The target was the bacterial endoribonuclease YbeY.

Target sequence: METDIIPPSCCKIKSKNISLIVKHIFKELYPDIGKNKVLEIIFVSENEIRDYNKQYRKIPRSTNVLTFMYSELDDYIPTLASIVLCIDVIKRRAKAHKRGINDELKHTLIHGILHAAGFDHHKLSQRKKMRALEDKYMKEFQTVVLI

Starting minibinder sequence: MKKRGAAFFIALAIDELIDTGLSKEEVIEKVLKKVFGEEKKNPKNAEYFKKLAKEIESAIDKDGEKYKKPKVKV

Backbone model:
């Protein structure tokens, strides 16, 4: 799985380490799907992500992440998904969770990757499976620095 | 420079075309300005944004009829 990253303007991120996490997760879960596909990772402002949340989910609130899934167009578009992140909301949530910004970004990123891989948390059984994978990858990548 | 965010910008542009009566050129300019802000105005990046705008326009022309609104998850 190739990655295409638009970094935040406000701070430095370790783009190579983001790419490593993406490649590892897709190699483990779906080794064939990522071969000719791209995952876009795009950091946007709080105003922008609020607008996208309103436009696409009808919720006029900011959020830490939105995952745009193009799977219904999969034969035409080399991009599997776009993970849209807001660093300012992630920072605020890190404080609320009493967790460092690096771990909060990492958890948010893994969550978006799992959505891109087709996982969901609509039903209780889906939520438990997705959470278990999030916990597994957070442990695997505990020493990886993103920010 | 690799293709950066093209699918996201294509999706935003197609949805804006559907939601408004603006031209393709107006919509693409609006989307790029919104996402990139002041970086769009940097003359160092002018050729990059010109190239990106052409890619988005070409993709709309090629794939716009097949477009379905993406599923968006939190």
């Amino acid at each position: 799985m190739e990655t295409d990253i638009i970094p935040p303007s406000c701070c430095k991120i370790k783009s190579k380490n983001i790419s490593l996490i993406v490649k590892h997760i897709f190699k483990e879960l779906y080794p064939d799907i990522g071969k000719n596909k791209v995952l876009e990772i795009i950091f946007v402002s709080e105003n922008e992500i609020r607008d996208y949340n309103k436009q696409y989910r009808k919720i006029p609130r900011s959020t830490n992440v939105l995952t745009f899934m193009y799977s219904e167009l999969d034969d035409y578009i080399p991009t599997l998904a776009s993970i849209v992140l807001c660093i300012d909301v992630i920072k605020r949530r890190a404080k609320a969770h009493k967790r460092g910004i690096n771990d909060e970004l990492k958890h948010t990123l893994i969550h978006g990757i799992l959505h891109a891989a087709g996982f969901d948390h609509h039903k209780l059984s889906q939520r438990k499976k997705m959470r278990a994978l999030e916990d597994k990858y957070m442990k695997e990548f505990q020493t990886v620095v993103l920010i | 420079m690799k293709k950066r965010g093209a699918a996201f910008f294509i999706a935003l542009a197609i949805d804006e075309l559907i939601d408004t009566g603006l031209s393709k050129e107006e919509v693409i300019e609006k989307v790029l300005k919104k996402v990139f802000g002041e970086e769009k105005k940097n003359p160092k990046n002018a050729e990059y944004f010109k190239k990106l705008a052409k890619e988005i326009e070409s993709a709309i022309d090629k794939d716009g009829e097949k477009y379905k609104k993406p599923k968006v998850k939190v």

Every structure described here, and every gain, loss or lack of change in binding, was computed rather than measured.

The binder carrying Leu12Gln was predicted to be a stronger hit than the starting template. Leu12, in the binder's first helix, had rested against target Tyr52 and Tyr56. Glutamine preserved the contact with Tyr52 and formed a hydrogen bond to Tyr56. Tyrosine offers a polar hydroxyl as well as a ring, so an amide on a flexible stem may have suited this pair better than a purely hydrophobic group. This variant became the template.

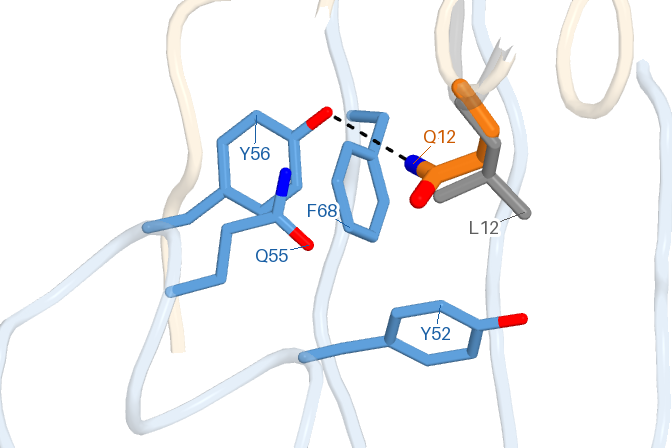
Leu12Gln is shown with the old side chain in gray, the new one in orange, and target Tyr52, Gln55, Tyr56 and Phe68 in blue. In every panel, a dashed line is a polar contact in that particular model; the text follows the consensus of the predictions, so the two can differ.

In the variant combining Ala7Pro, Phe8Met and Lys73Ile, the binder's predicted hold on the target was far weaker, and no bound arrangement could be modelled reliably. In the template, the backbones of Ala7 and Phe8 had hydrogen-bonded to target Glu40, the Phe8 ring had nestled among target Ile42, Tyr52, Phe68, Ser82 and Val84, and Lys73 had formed a salt bridge with target Asp120. Proline lacks a backbone NH, methionine a ring and isoleucine a charge, so any of the three could have been responsible. The template was retained.

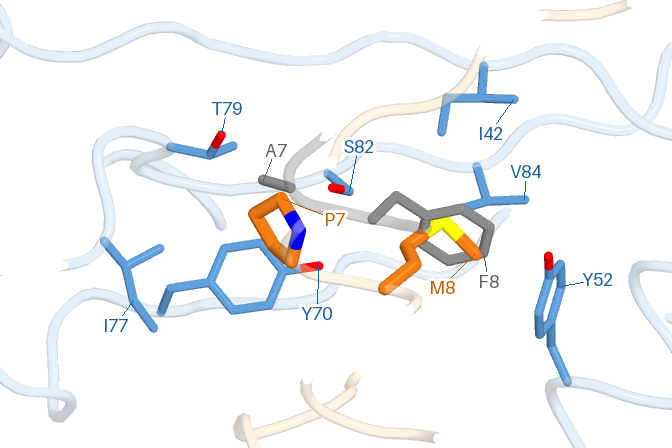
Phe8Met and Ala7Pro are shown with target Ile42, Tyr52, Tyr70, Thr79 and Val84.

Together, Arg4Ala, Asp15Tyr and Tyr48Arg weakened predicted binding and were discarded. Arg4, in the binder's N-terminal loop, had lain against target Asp4 and Ile6 and hydrogen-bonded to the Ile5 backbone; alanine reached only Ile6. Binder Tyr15 traded the aspartate's hydrogen bond to target Tyr56 for one to the backbone of Gln55, while position 48 made no persistent contact in either form. Loosening of the loop was a plausible cause, but it was not isolated.

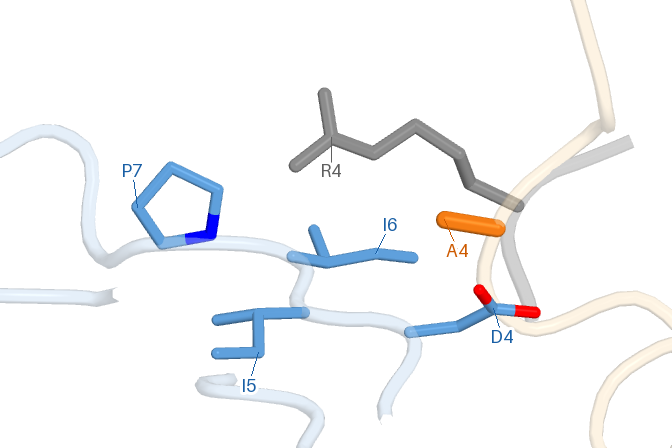
Arg4Ala is shown beside target Asp4, Ile5, Ile6 and Pro7.

The combination of Gly5Asn, Phe8Trp and Val74Gln was expected to be highly detrimental to binding, and its placement on the target was uncertain. Binder Gly5 had made a backbone hydrogen bond to target Asp4, and the terminal Val74 had leaned on target Arg57. Asparagine may have restricted the loop, tryptophan may have overfilled the site occupied by Phe8, or glutamine may have disturbed the terminus. None was kept.

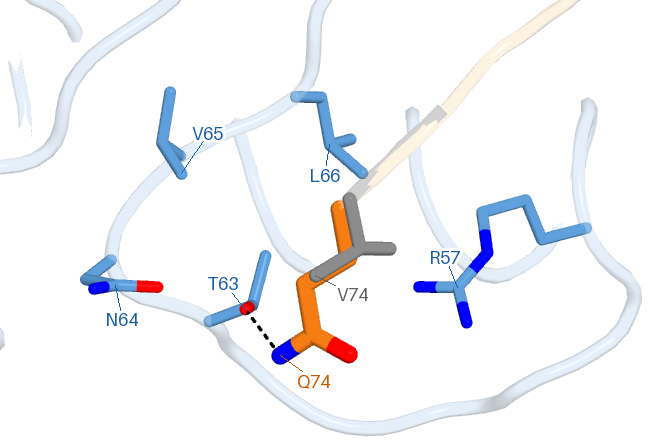
Val74Gln is shown with target Arg57, Thr63, Val65 and Leu66.

The binder with Lys51Leu was computed to be a much weaker hit than the template and was set aside. Lys51, in the third helix, had only grazed target Tyr76, and leucine made no lasting contact. Elsewhere, binder Ala7 parted from target Tyr70, and binder Pro70 replaced Lys69 against target Tyr56. These small shifts did not explain so large a loss.

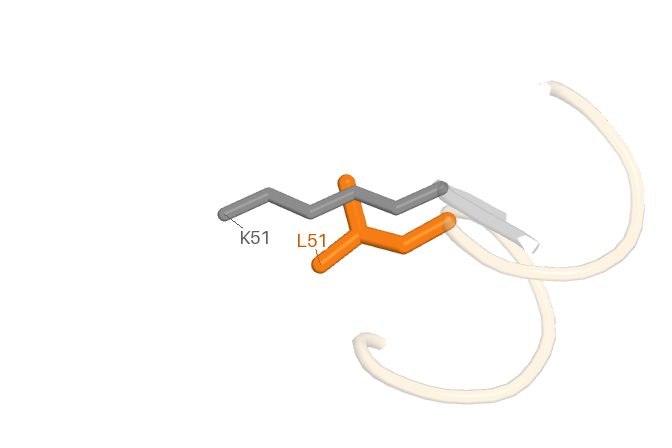
Lys51Leu is shown with the old binder superimposed on the new pose and no target residue near enough to draw.

In the variant with Phe8Met, Ile56Leu and Pro70Ala, the modelled hold on the target was far weaker, and no dependable complex emerged. Binder Ile56 had made no steady contact, whereas Pro70, just before the binder's strand, had sat against target Phe68 and Tyr70. Losing either the rigid proline or the aromatic ring at position 8 could have undermined the fit. The template stayed as it was.

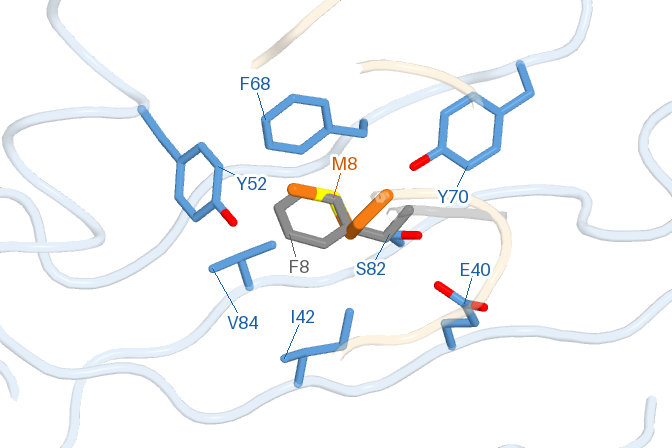
Phe8Met is shown among target Ile42, Tyr52, Phe68, Ser82 and Val84.

Gln12Ile with Val72Asn greatly weakened predicted binding and left the binder's position unresolved. Val72, in the binder's strand, had fitted against target Tyr56, Arg57, Leu66 and Phe68, a largely nonpolar setting likely to disfavor asparagine. Isoleucine, meanwhile, could not supply the side-chain hydrogen bond from binder Gln12 to target Tyr56. The two effects could not be separated, and both mutations were dropped.

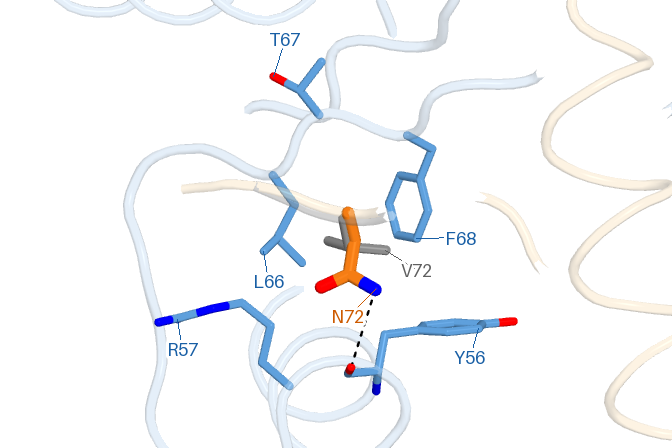
Val72Asn is shown with target Tyr56, Arg57, Leu66 and Phe68.

Relative to the template, Glu25Asp with Leu52Arg was expected to benefit binding. Position 25, in the binder's second helix, had no stable target contact before or after, and arginine gave up the contact that binder Leu52 had made with target Ile77. New hydrogen bonds appeared elsewhere, from binder Ser58 to target Asp74 and from binder Lys73 to target His122, so the benefit may have been indirect. Both mutations entered the template.

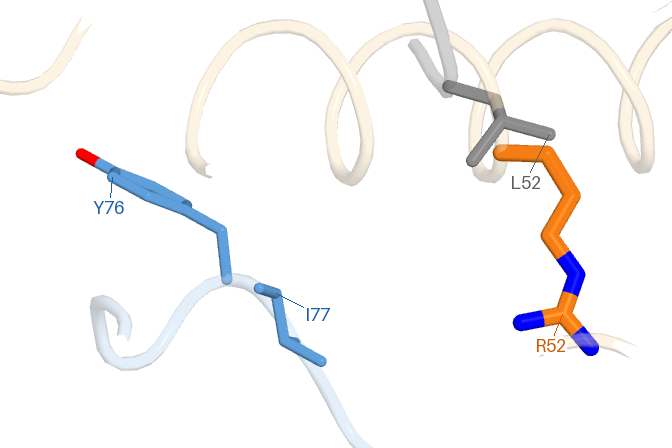
Leu52Arg is shown near target Tyr76 and Ile77.

The binder with Asp15Ser was a far weaker predicted hit and was not adopted. Like aspartate, serine at this first-helix position touched target Tyr56 and hydrogen-bonded to it, so the local contacts offered no explanation. Farther away, binder Ala7 regained target Tyr70, but binder Phe9, Ser58 and Lys69 lost contacts with target Ile6, Asp74 and Tyr56, respectively, perhaps reflecting a wider shift in fit.

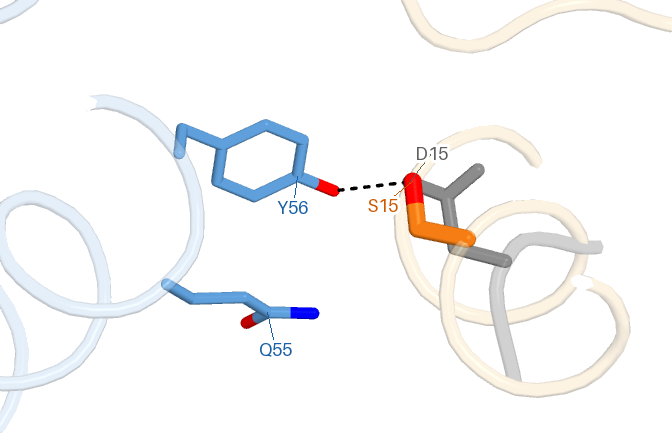
Asp15Ser is shown beside target Gln55 and Tyr56.

In the Ala7Trp variant, the computed hold on the target was essentially unchanged. Tryptophan kept the backbone hydrogen bond to target Glu40 and the contact with Thr79, and its large ring also reached Tyr70 and Ile77. However, binder Arg4 and Gly5 lost their hydrogen bonds to the target's N-terminal strand, which may have cancelled the value of the added surface. The template kept alanine.

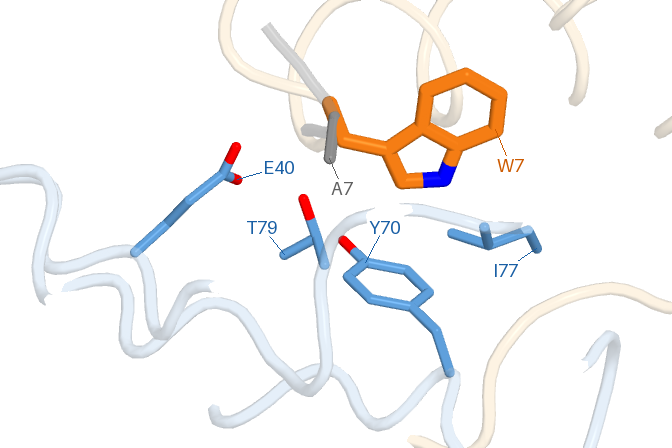
Ala7Trp is shown with target Glu40, Tyr70, Ile77 and Thr79.

Introduced together, Ala6Glu, Asp15Ser and Glu55Tyr greatly improved predicted binding. Binder Glu6 retained the backbone hydrogen bond to target Glu40 and added contact with Ile77, while binder Ser15 bonded to target Gln55 instead of Tyr56. In the third helix, Tyr55 met target Tyr76 and Ile77 as glutamate had, although a ring probably complemented these bulky side chains better. Binder Lys51 also came against target Tyr76, and binder Arg52 hydrogen-bonded to its backbone. Closer engagement of this target loop may have driven the gain, but no single mutation could be credited. All three passed into the template, including the serine that had been unfavorable alone.

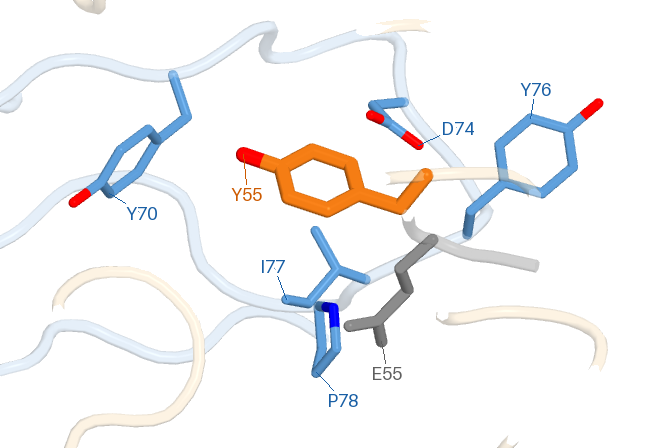
Glu55Tyr is shown with target Tyr70, Asp74, Tyr76, Ile77 and Pro78.

The set of Gln12Asn, Tyr55Phe and Val74Thr was expected to be roughly neutral for binding. Binder Asn12 hydrogen-bonded to target Tyr52 and Tyr56, and binder Phe55 kept target Ile77 while exchanging Tyr76 for Leu73. Thr74, similar in shape to valine, reproduced the contacts of the binder's terminus. Each mutation conserved an amide, a ring or a branched shape, which may explain why the set was tolerated. The template was left unchanged.

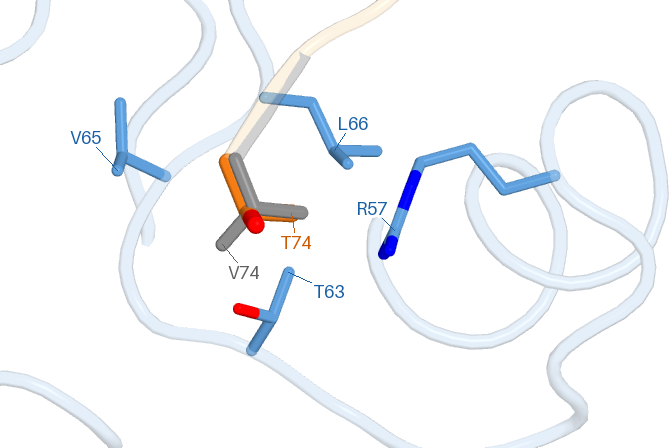
Val74Thr is shown with target Arg57, Thr63, Val65 and Leu66.

The binder with Asn45Tyr was predicted to be a stronger hit and became the template. Neither residue at this loop position made sustained contact with the target. The only added interaction was a hydrogen bond from binder Ser15 to target Tyr56. An effect on the binder's own conformation was possible, but the contacts did not establish a cause.

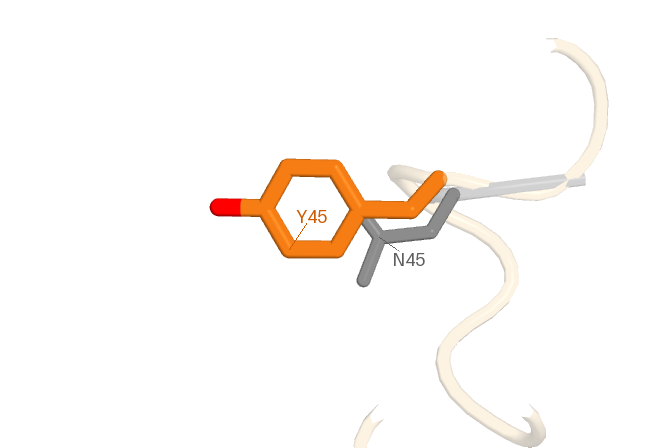
Asn45Tyr is shown with no target residue close enough to draw.

In the Ser58Asn variant, the modelled hold on the target was about the same. Ser58, in the binder's third helix, had only brushed target Asp74, and asparagine made similarly faint contact with target Tyr76. Exchanging small polar groups at the rim of the interface apparently mattered little, and serine was retained.

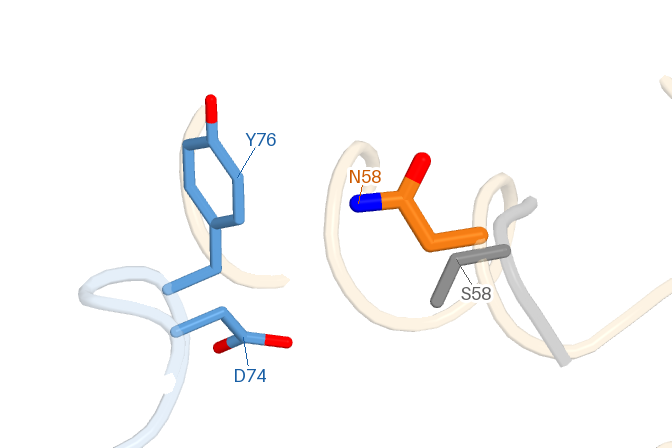
Ser58Asn is shown near target Asp74 and Tyr76.

Arg4Leu sharply weakened computed binding and was rejected. Arginine had contacted target Asp4 and Ile6 and hydrogen-bonded to the Ile5 backbone, whereas leucine merely skimmed Ile6 and Ile42. Binder Gly5 and Phe9 also lost their contacts with the target's N-terminal strand, and new interactions, including a salt bridge from binder Lys2 to target Glu48, did not compensate. As the earlier variant containing Arg4Ala had suggested, a long, positively charged side chain seemed to help secure the loop along this strand.

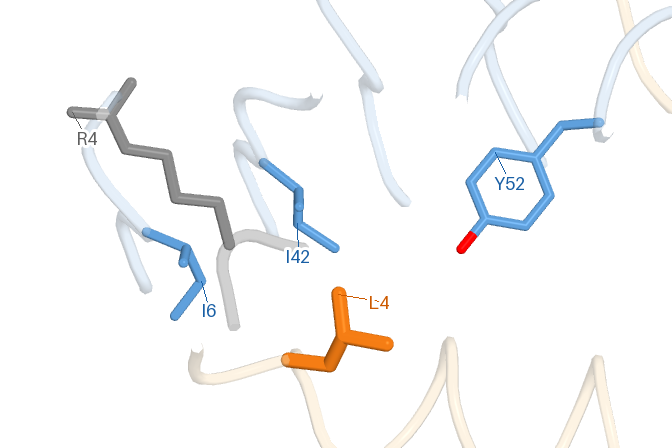
Arg4Leu is shown with target Ile6, Ile42 and Tyr52, with the old binder superimposed on the new pose.

Arg52Met with Lys71Val was expected to be strongly detrimental relative to the template. Binder Met52 still touched target Ile77 but could not replace arginine's hydrogen bond to the Tyr76 backbone, and binder Glu6 lost contact with Ile77. Val71 maintained the binder strand's backbone pairing with target Met69 and added packing against it. The visible losses thus lay at the target loop, although a cost from replacing the lysine could not be excluded. Neither mutation was kept.

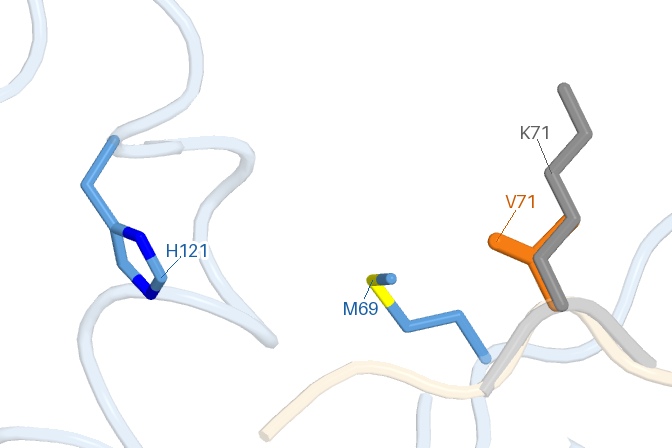
Lys71Val is shown with target Met69 and His121.

The binder with Lys69Leu was a weaker predicted hit than the template. Lys69, in the loop preceding the binder's strand, had rested on target Tyr56 near the similarly charged target Lys58. Leucine preserved the contact and removed the apparent repulsion, and binder Ser58 gained a hydrogen bond to target Asp74. The contacts therefore did not account for the decline, and lysine remained.

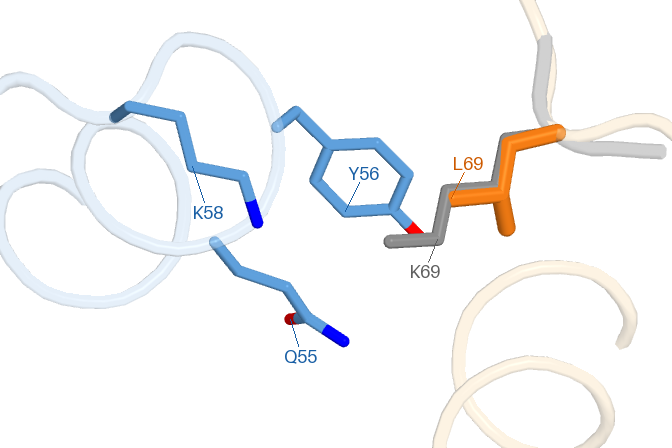
Lys69Leu is shown beside target Gln55, Tyr56 and Lys58.

In the Glu6Asp variant, the predicted hold on the target was weaker. Aspartate, at the start of the binder's first helix, kept the backbone hydrogen bond to target Glu40, but its shorter side chain lost Ile77 and placed a negative charge close to Glu40. Binder Lys51 and Arg52 also lost their interactions with target Tyr76. The extra methylene of glutamate probably provided both reach and separation of the charges, and Glu6 was retained.

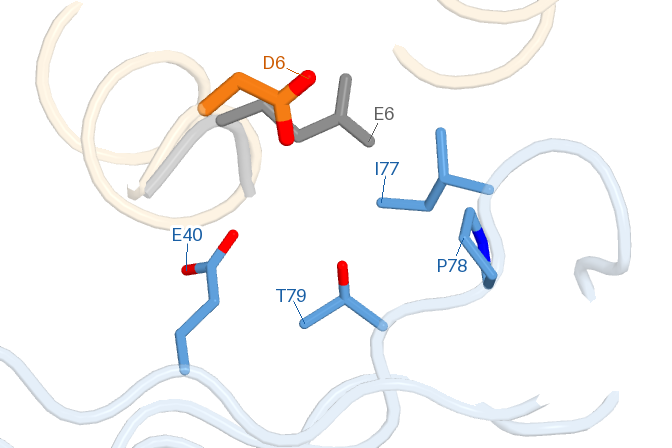
Glu6Asp is shown with target Glu40, Ile77, Pro78 and Thr79.

The best design carried Ala6Glu, Leu12Gln, Asp15Ser, Glu25Asp, Asn45Tyr, Leu52Arg and Glu55Tyr. It was predicted to bind far better than the starting design, and its interface was modelled with confidence.

Final sequence: MKKRGEAFFIAQAISELIDTGLSKDEVIEKVLKKVFGEEKKNPKYAEYFKKRAKYIESAIDKDGEKYKKPKVKV

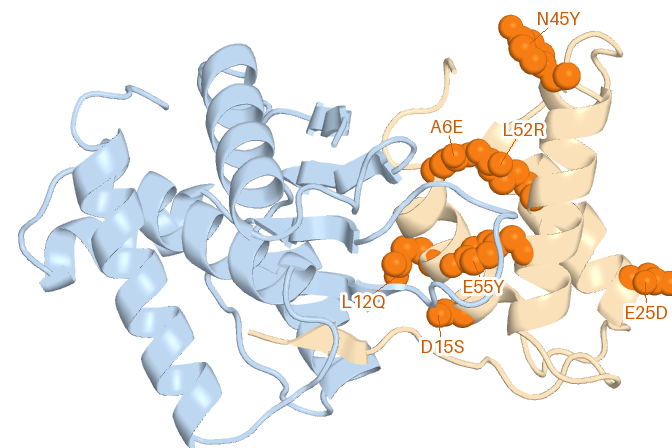
The final complex is shown with the target in pale blue, the binder in pale orange, and side chains that differ from the start as orange spheres.

Overall, the predictions favored a binder whose first helix presented the backbone of positions 6 to 8 to target Glu40 and seated Phe8 among target Ile42, Tyr52, Phe68 and Val84. Its C-terminal strand paired with target Thr67 and Met69 and placed Val72 against target Leu66 and Phe68. Every variant that replaced binder Phe8, Pro70 or Val72 fared far worse, which argued for preserving these nonpolar side chains, although none was changed alone.

Around this core, the predictions favored arginine at binder position 4 for the target's N-terminal strand, and an amide at position 12 for target Tyr52 and Tyr56. Target Tyr76 and Ile77 appeared best served by glutamate at binder position 6, arginine at 52 and an aromatic ring at 55, though much of that evidence came from combined mutations. Serine at 15 was favored only alongside the changes at 6 and 55, and tyrosine at 45 helped without steady contact. The mutations to avoid, on these predictions, were leucine at position 4, aspartate at position 6 next to target Glu40, and leucine in place of binder Lys51 or Lys69, even where the contacts made those lysines look dispensable.